Client: My target is a DUF771 domain-containing protein from Lacticaseibacillus. The site is mostly helical, with some strand and loop residues.

The target sequence is: MPPTLDLMPLIQEAIKTAVDRAVADQIKHEPDYRRWWSTKEVQERYGITPTWLSEHIINQPRFQRQLDGFAFNYHGQMGWRFEPLAFSEFMRKEFRNIGKEAER

My starting antibody Fv is: VH: QVQLVQSGAEVKKPGASVKVSCKASGYTFTSYAMHWVRQAPGQGLEWMGYINPLPGTTNYHQNFKDRVTMTRDTSISTAYMELSRLRSDDTAVYYCARNFFGGSGGRRDPPWGQGTTVTVSS VL: DIVMSQSPSSLSASVGDRVTITCKSSQSLLYSNDGSNYLAWYQQKPGKSPKLLIYWADERASGVPDRFSGSGSGTDFTLTISSLQPEDFATYYCQQMYSNYTFGQGTKLEIK

The two are predicted to dock like this:
Amino acid sequence: MPPTLDLMPLIQEAIKTAVDRAVADQIKHEPDYRRWWSTKEVQERYGITPTWLSEHIINQPRFQRQLDGFAFNYHGQMGWRFEPLAFSEFMRKEFRNIGKEAER
Amino acid sequence: QVQLVQSGAEVKKPGASVKVSCKASGYTFTSYAMHWVRQAPGQGLEWMGYINPLPGTTNYHQNFKDRVTMTRDTSISTAYMELSRLRSDDTAVYYCARNFFGGSGGRRDPPWGQGTTVTVSS
Amino acid sequence: DIVMSQSPSSLSASVGDRVTITCKSSQSLLYSNDGSNYLAWYQQKPGKSPKLLIYWADERASGVPDRFSGSGSGTDFTLTISSLQPEDFATYYCQQMYSNYTFGQGTKLEIK
């Protein structure tokens, strides 16, 4: 998907402008629920499997305080939802180190 | 009202296996990890591991990794802990306990099951 | 594995006393990326399941009286009961939540 190859500018813009403007204001004109990411969206954006997400992020003991601030599980059938700006910041800080631990 | 109700007491011989159940009610079962903790008579608490009931993935303490299996049945909101190759020093009360982390706004008084006494004797 | 050591193993005290219980971890429980200490305190009465008192070192769980407080950072942590009540006689456990969820060996608090 050629347009998705250019998602890096959009992701970088969302991260960069998170402090300045609420990304939610731009998304407000799109009346769907894309303010909060599903586990599928997270898996696609970061190229990770459902098991990897569950084992290395969702259930990682030392991430629980951070996740408590931006990760919700709505009704068991819906699964997890993640506030996108906080999740992106969490991944920016933690993703490289998670990969190193997973090699062990 | 949130409740964790465990299966009844068990008496086993050395070398056997035991499977303890923990039925959850009053919350969305798949939203929180379920921990298993045991306590030998007169001893302290020993964390055994947990299961994330949504995908079914587990994290076991190294001391139990070779002998414990944690599973769940989401259709009946029930978690299971099976310990194999039982020894006399596995005699203990086995508790299930829900993780209180699992999303913003969760209550900070996580429930524990009532405990299941497992006695291992020849 | 992170080993948790509690002190003292047992303690006798009177109603109204100030009681402190300490917990030492073999590794720092302070996660630099969020600045938080991943330690909890539990209370257990005979024949009952444990009850969470304190999490993330210094936050009280729901319904826990103000006389219970947690402090400390890194490897050294303290649970304080400022004015002991009759219902506080129990065994207290610390638990690290940094890497897995291992417990200290417990401190039994008895009425004098």

Consultant: The structures and the effect of every replacement are computed predictions, not measurements. HC and LC mark the antibody's heavy and light chains, and unprefixed residues are the target's. Numbering is sequential along each chain.

Client: Which binds more strongly, the starting design or a mutant with HC G103S and LC Y38Q?

Consultant: The starting design, as predicted. Its LC Y38 lies against R62 and R65 and hydrogen-bonds to their backbones, while HC G103 grazes A71 and F72. The mutant cannot be placed reliably, so its contacts are unknown.

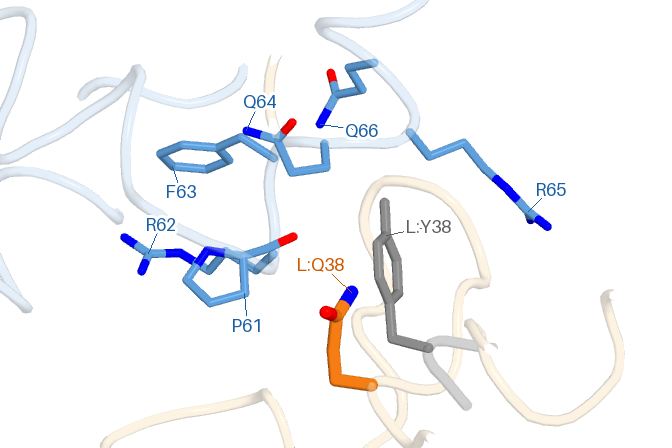
LC Y38Q near R62 and R65, with the old side chain gray, the new one orange and target residues blue. Only one of the repeated predictions is pictured each time, with dashes for its possible hydrogen bonds; the text follows the consensus of the predictions, so the two can differ.

Client: How do you rate HC S31N with HC G103D?

Consultant: The pair is predicted to hurt. HC S31 hydrogen-bonds to N73 beforehand, and the mutant's placement is uncertain. Both mutants so far replace HC G103, which may have little room for a side chain.

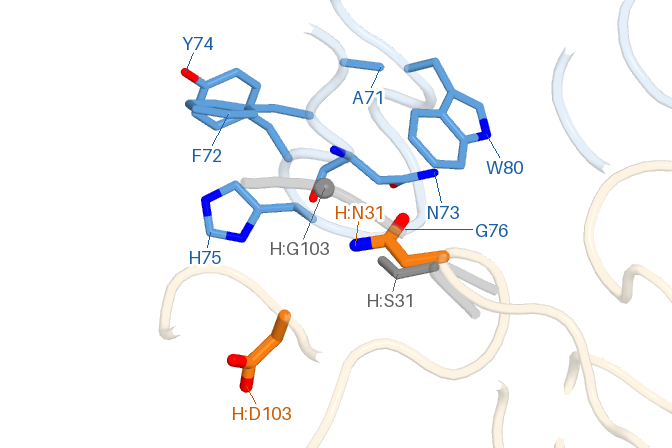
HC S31N and HC G103D near A71, F72 and N73, overlaid on the earlier pose.

Client: What is your best estimate for HC Y50D with HC G102Y?

Consultant: Binding strengthens, by this estimate, making this the working design. Neither residue at HC 50 holds a steady contact, and HC 102 only brushes W80 either way, so the contacts leave the gain unexplained.

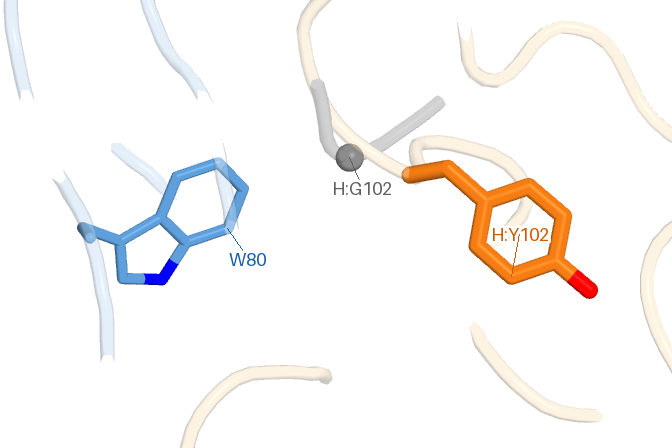
HC G102Y beside W80.

Client: Are HC S104L and LC W56D likely to make it stickier?

Consultant: No, it is predicted to be less sticky. HC S104 hydrogen-bonds to the D68 and A71 backbones and rests on F72, whereas leucine merely grazes D68. LC 56 trades packing against R65 and D68 for a salt bridge to R65, and the binder shifts position.

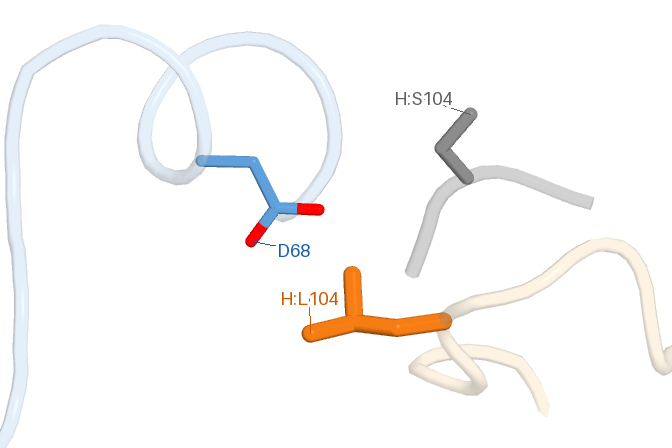
HC S104L near D68, with the old binder overlaid on the new pose.

Client: Suppose HC S31D and LC S99N are present. Is it a poorer binder?

Consultant: No, a better one by prediction, and both are kept. HC 31 retains its N73 hydrogen bond but stops packing against W80, and LC 99 loses a faint touch on P61. Neither change explains the improvement.

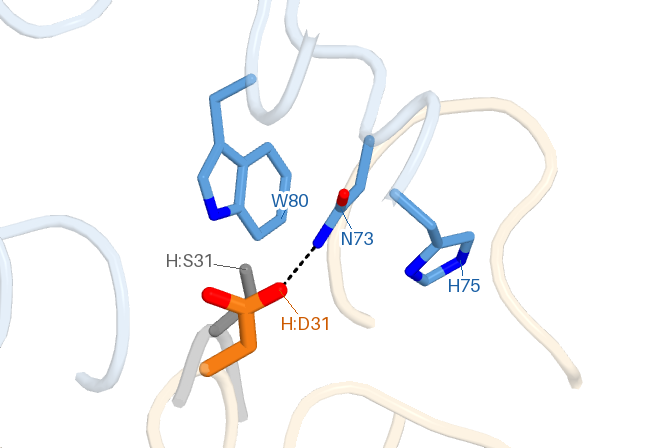
HC S31D near N73, H75 and W80.

Client: Should I worry about HC N52Y with LC D34W?

Consultant: Yes, binding is predicted to worsen greatly. HC N52 hydrogen-bonds to S54 and LC D34 sits against Q66. The mutant has no dependable pose, perhaps because one or both bulky rings cannot fit.

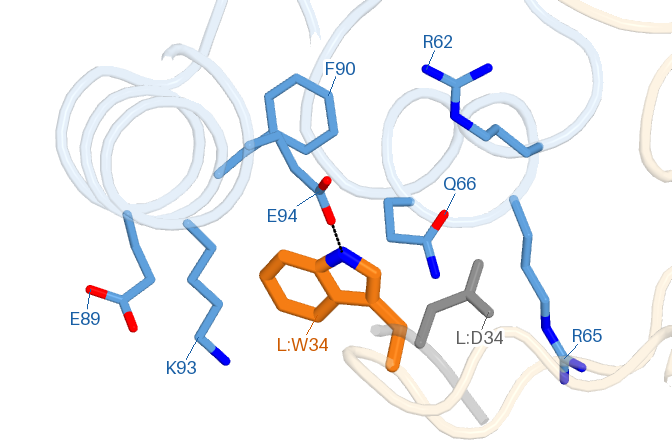
LC D34W near R65, Q66 and K93.

Client: How does a mutant with HC L54M, HC P55N and HC S104Y rank against the working design?

Consultant: The working design is predicted to bind more strongly. Methionine settles against S54, but HC 55 loses E55 while keeping T51. Tyrosine at HC 104 preserves the backbone pairing with A71 but drops serine's other hydrogen bonds, which may contribute.

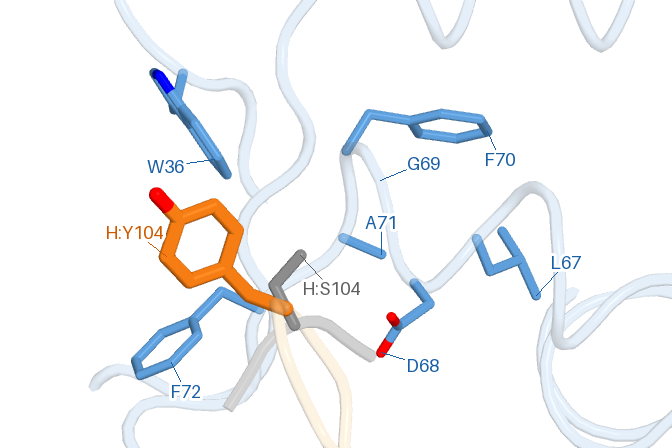
HC S104Y near D68, A71 and F72.

Client: Is HC Y102N with HC G105S helpful, harmful or neutral?

Consultant: Very harmful, by prediction. HC 102 swaps a light touch on W80 for one on N73, HC 105 goes from grazing D68 to resting on F72, and HC P55 loses E55. HC F101 actually gains packing, so the contacts explain the drop poorly.

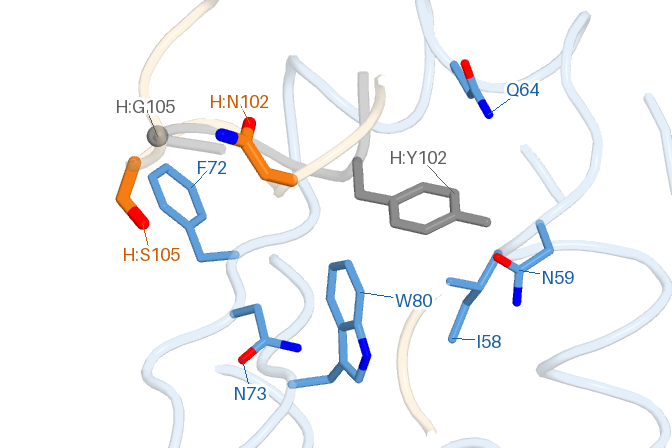
HC Y102N and HC G105S near F72, N73 and W80.

Client: Do HC P55G, HC D109T and LC N33S together strengthen, weaken or preserve binding?

Consultant: They strengthen it, by this estimate, and all join the working design. LC S33 keeps the hydrogen bonds to K93 and E94 with a smaller side chain. HC 55 gives up packing against T51 and E55, and HC 109 has no stable contact either way. The source of the gain is unclear.

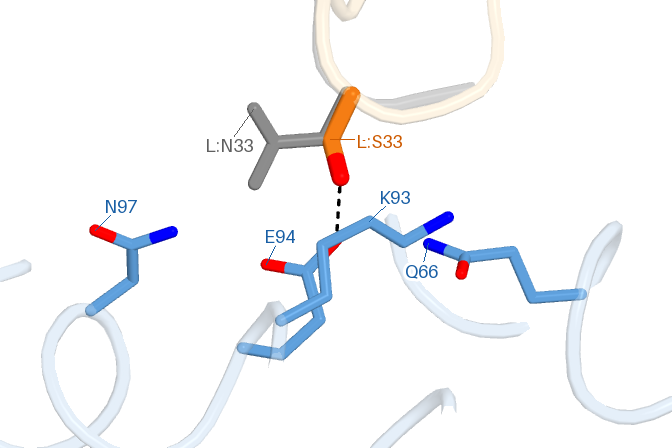
LC N33S near K93 and E94.

Client: Is it any stickier with LC Y38Q and LC N99Y?

Consultant: No, I expect it to be less sticky. Glutamine still meets R62 but loses tyrosine's hydrogen bonds and its packing against P61 and R65. LC 99 exchanges a backbone hydrogen bond to R104 for packing. This second setback involving LC Y38Q suggests that the tyrosine matters.

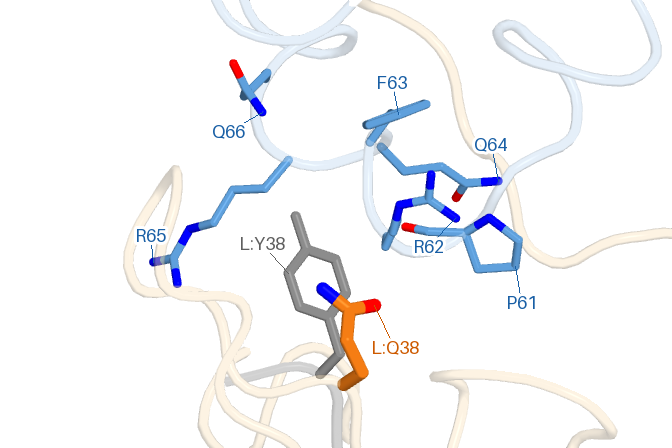
LC Y38Q near P61, R62 and R65.

Client: Suppose it carries HC Y32N and LC E59M. Does it become a poorer binder?

Consultant: Yes, a poorer one as modelled. HC Y32 hydrogen-bonds to N73 and leans on W80, while asparagine only skims N59. Uncharged methionine cannot maintain LC E59's salt bridge to R65. Either loss could be responsible.

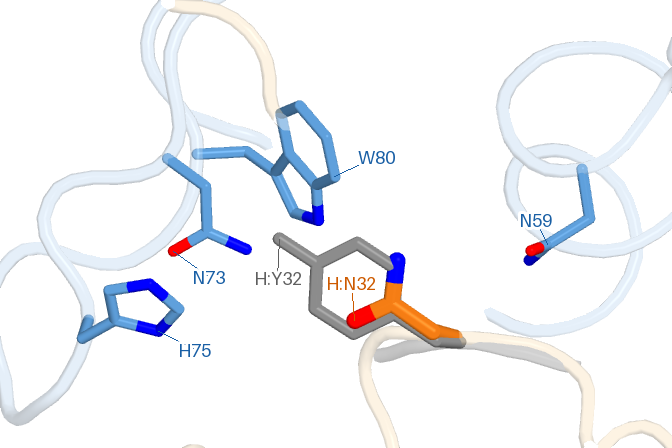
HC Y32N near N59, N73 and W80.

Client: Are HC Y102G, HC G103S and LC Y98D together a cause for concern?

Consultant: Yes, predicted binding falls sharply. LC Y98 normally lies against R62, and the two HC positions lightly touch D68 and A71. As with the earlier mutants replacing HC G103, no trustworthy pose emerges.

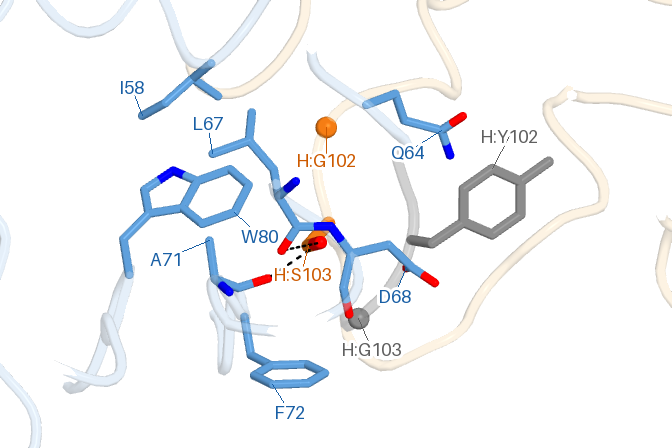
HC Y102G and HC G103S near D68, A71 and F72.

Client: Which is stronger, the working design or a mutant with HC D50Y and HC F100L?

Consultant: Neither; their predicted binding looks equivalent, so the working design stays. HC 50 exchanges a salt bridge with R104 for hydrogen bonding and packing with E55, possibly an even trade. HC 100 loses only a slight touch on Q64.

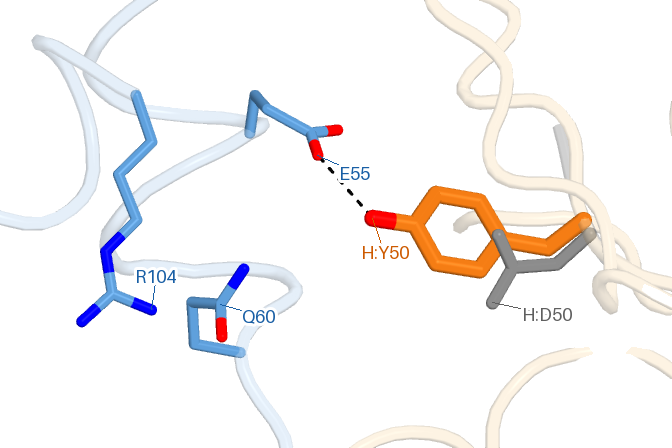
HC D50Y near E55 and R104.

Client: What is your rating of HC G55I with LC D34N?

Consultant: The pair is predicted to hurt badly. HC G55 skims T51 and LC D34 rests on Q66, but the mutant cannot be positioned with confidence. Branched bulk could strain the HC loop, or losing negative charge near the target's arginines could matter.

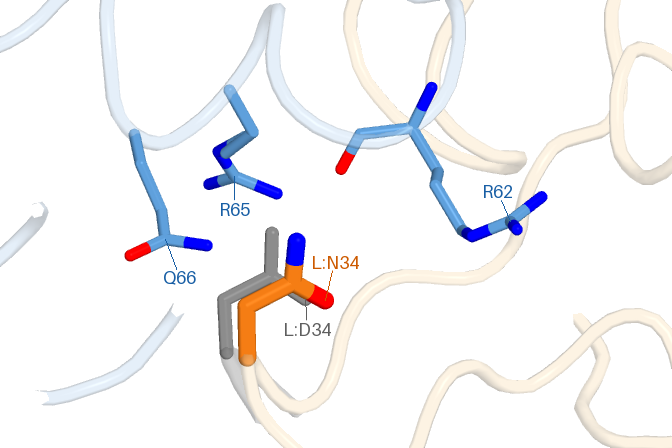
LC D34N near R62, R65 and Q66, overlaid on the earlier pose.

Client: Could you estimate the effect of HC F101M with LC Y38F?

Consultant: Binding weakens, by this estimate. HC F101 nestles among Q64, L67, A71 and W80, a largely hydrophobic patch where methionine finds no steady hold. LC F38 still meets P61 and R62, but lacks the hydroxyl for bonding to the R62 and R65 backbones. The two losses cannot be separated.

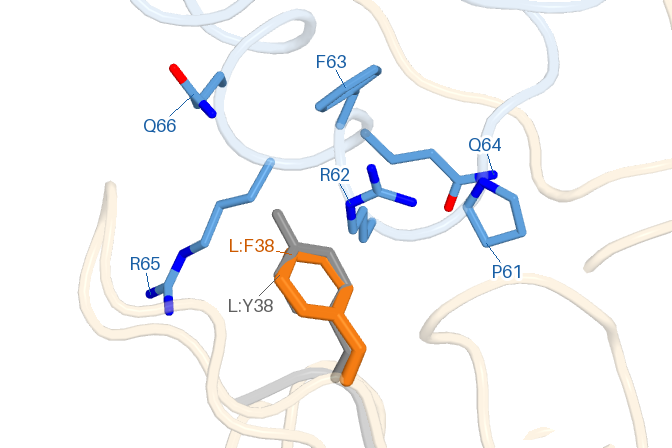
LC Y38F near P61, R62 and R65.

Client: Do LC Y31R and LC N99P make the binder stickier?

Consultant: No, it is modelled as less sticky. LC Y31 lies against R62, F63 and E94 and hydrogen-bonds to E94. Arginine keeps only R62, whose positive charge probably repels it. Proline loses LC 99's backbone bond to R104, and LC S33's bonds to K93 and E94 also disappear.

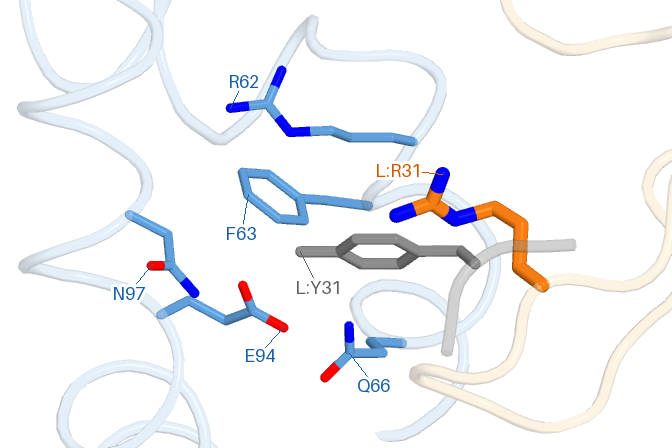
LC Y31R near R62, F63 and E94.

Client: With HC Y102G and HC R107D present, is it a poorer binder?

Consultant: No, it is predicted to be better, and both enter the working design. Where tyrosine grazes D68 and A71, glycine makes a backbone hydrogen bond to Q64. HC S104 gains backbone pairing with N73, HC D31 bonds to W80, and HC F100 meets Q64. The loop may seat better, though HC 107 could contribute despite having no steady contact before or after.

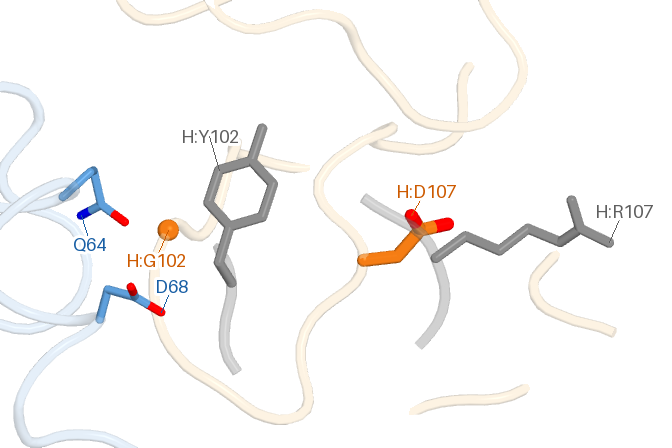
HC Y102G and HC R107D with Q64 and D68.

Client: Should HC G102I with HC S104T worry me?

Consultant: No, predicted binding is about the same, and the working design stays. The backbone bonds to Q64, A71 and N73 go, but threonine still rests on F72, isoleucine brushes D68, and LC W56 regains packing against D68. The contacts do not fully explain this tolerance.

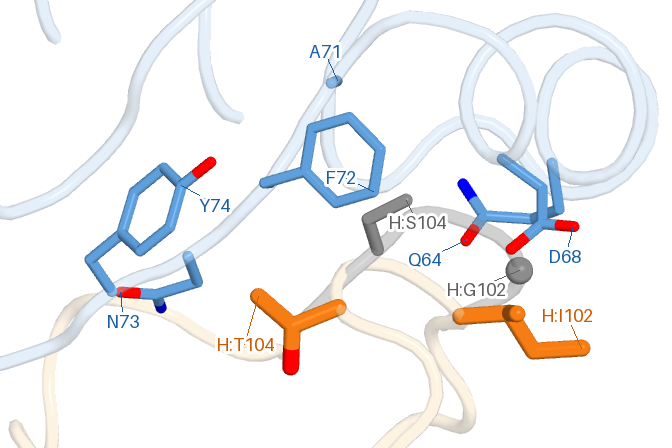
HC G102I and HC S104T near Q64, D68 and F72.

Client: Which design is best overall?

Consultant: The one carrying HC S31D, HC Y50D, HC P55G, HC R107D, HC D109T, LC N33S and LC S99N, with HC 102 back at glycine. It is predicted to bind far better than the start, with a confidently modelled interface.

Its sequence is: VH: QVQLVQSGAEVKKPGASVKVSCKASGYTFTDYAMHWVRQAPGQGLEWMGDINPLGGTTNYHQNFKDRVTMTRDTSISTAYMELSRLRSDDTAVYYCARNFFGGSGGDRTPPWGQGTTVTVSS VL: DIVMSQSPSSLSASVGDRVTITCKSSQSLLYSSDGSNYLAWYQQKPGKSPKLLIYWADERASGVPDRFSGSGSGTDFTLTISSLQPEDFATYYCQQMYNNYTFGQGTKLEIK

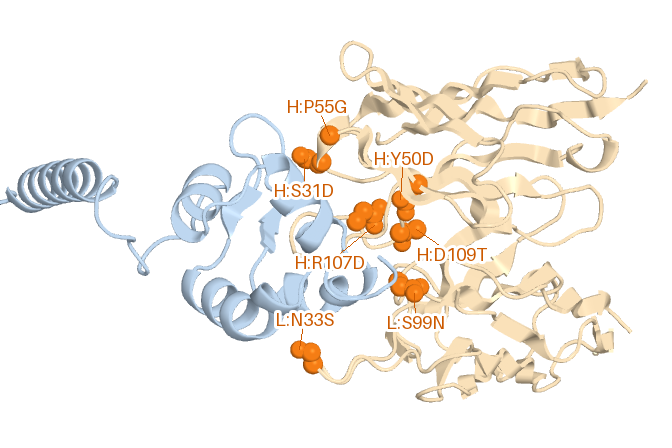
The final complex, with the target pale blue, the binder pale orange and side chains that differ from the start as orange spheres.

Client: So what does this target want from a binder?

Consultant: The predictions favor aromatic side chains against the helical stretch from P61 to R65: LC Y31, LC Y38, LC W56 and LC Y98. Rings suit the long arginine side chains there, and tyrosine hydroxyls add hydrogen bonds. They also favor HC F101 and HC Y32 around W80, with compact polar partners nearby: HC D31 for N73, HC N52 for S54 and LC S33 for E94. The best model pairs LC E59 with R65 and HC R108 with D68.

Beside the strand from A71 to N73, they favor glycine at HC 103 and serine or threonine at HC 104, while HC 50 and HC 102 accept more variety. Because every mutant combines replacements, these individual preferences are inferences. On that basis, avoid large residues at HC 52 or HC 104, positive charge facing R62, replacing LC D34, and removing the aromatic rings that carry the interface.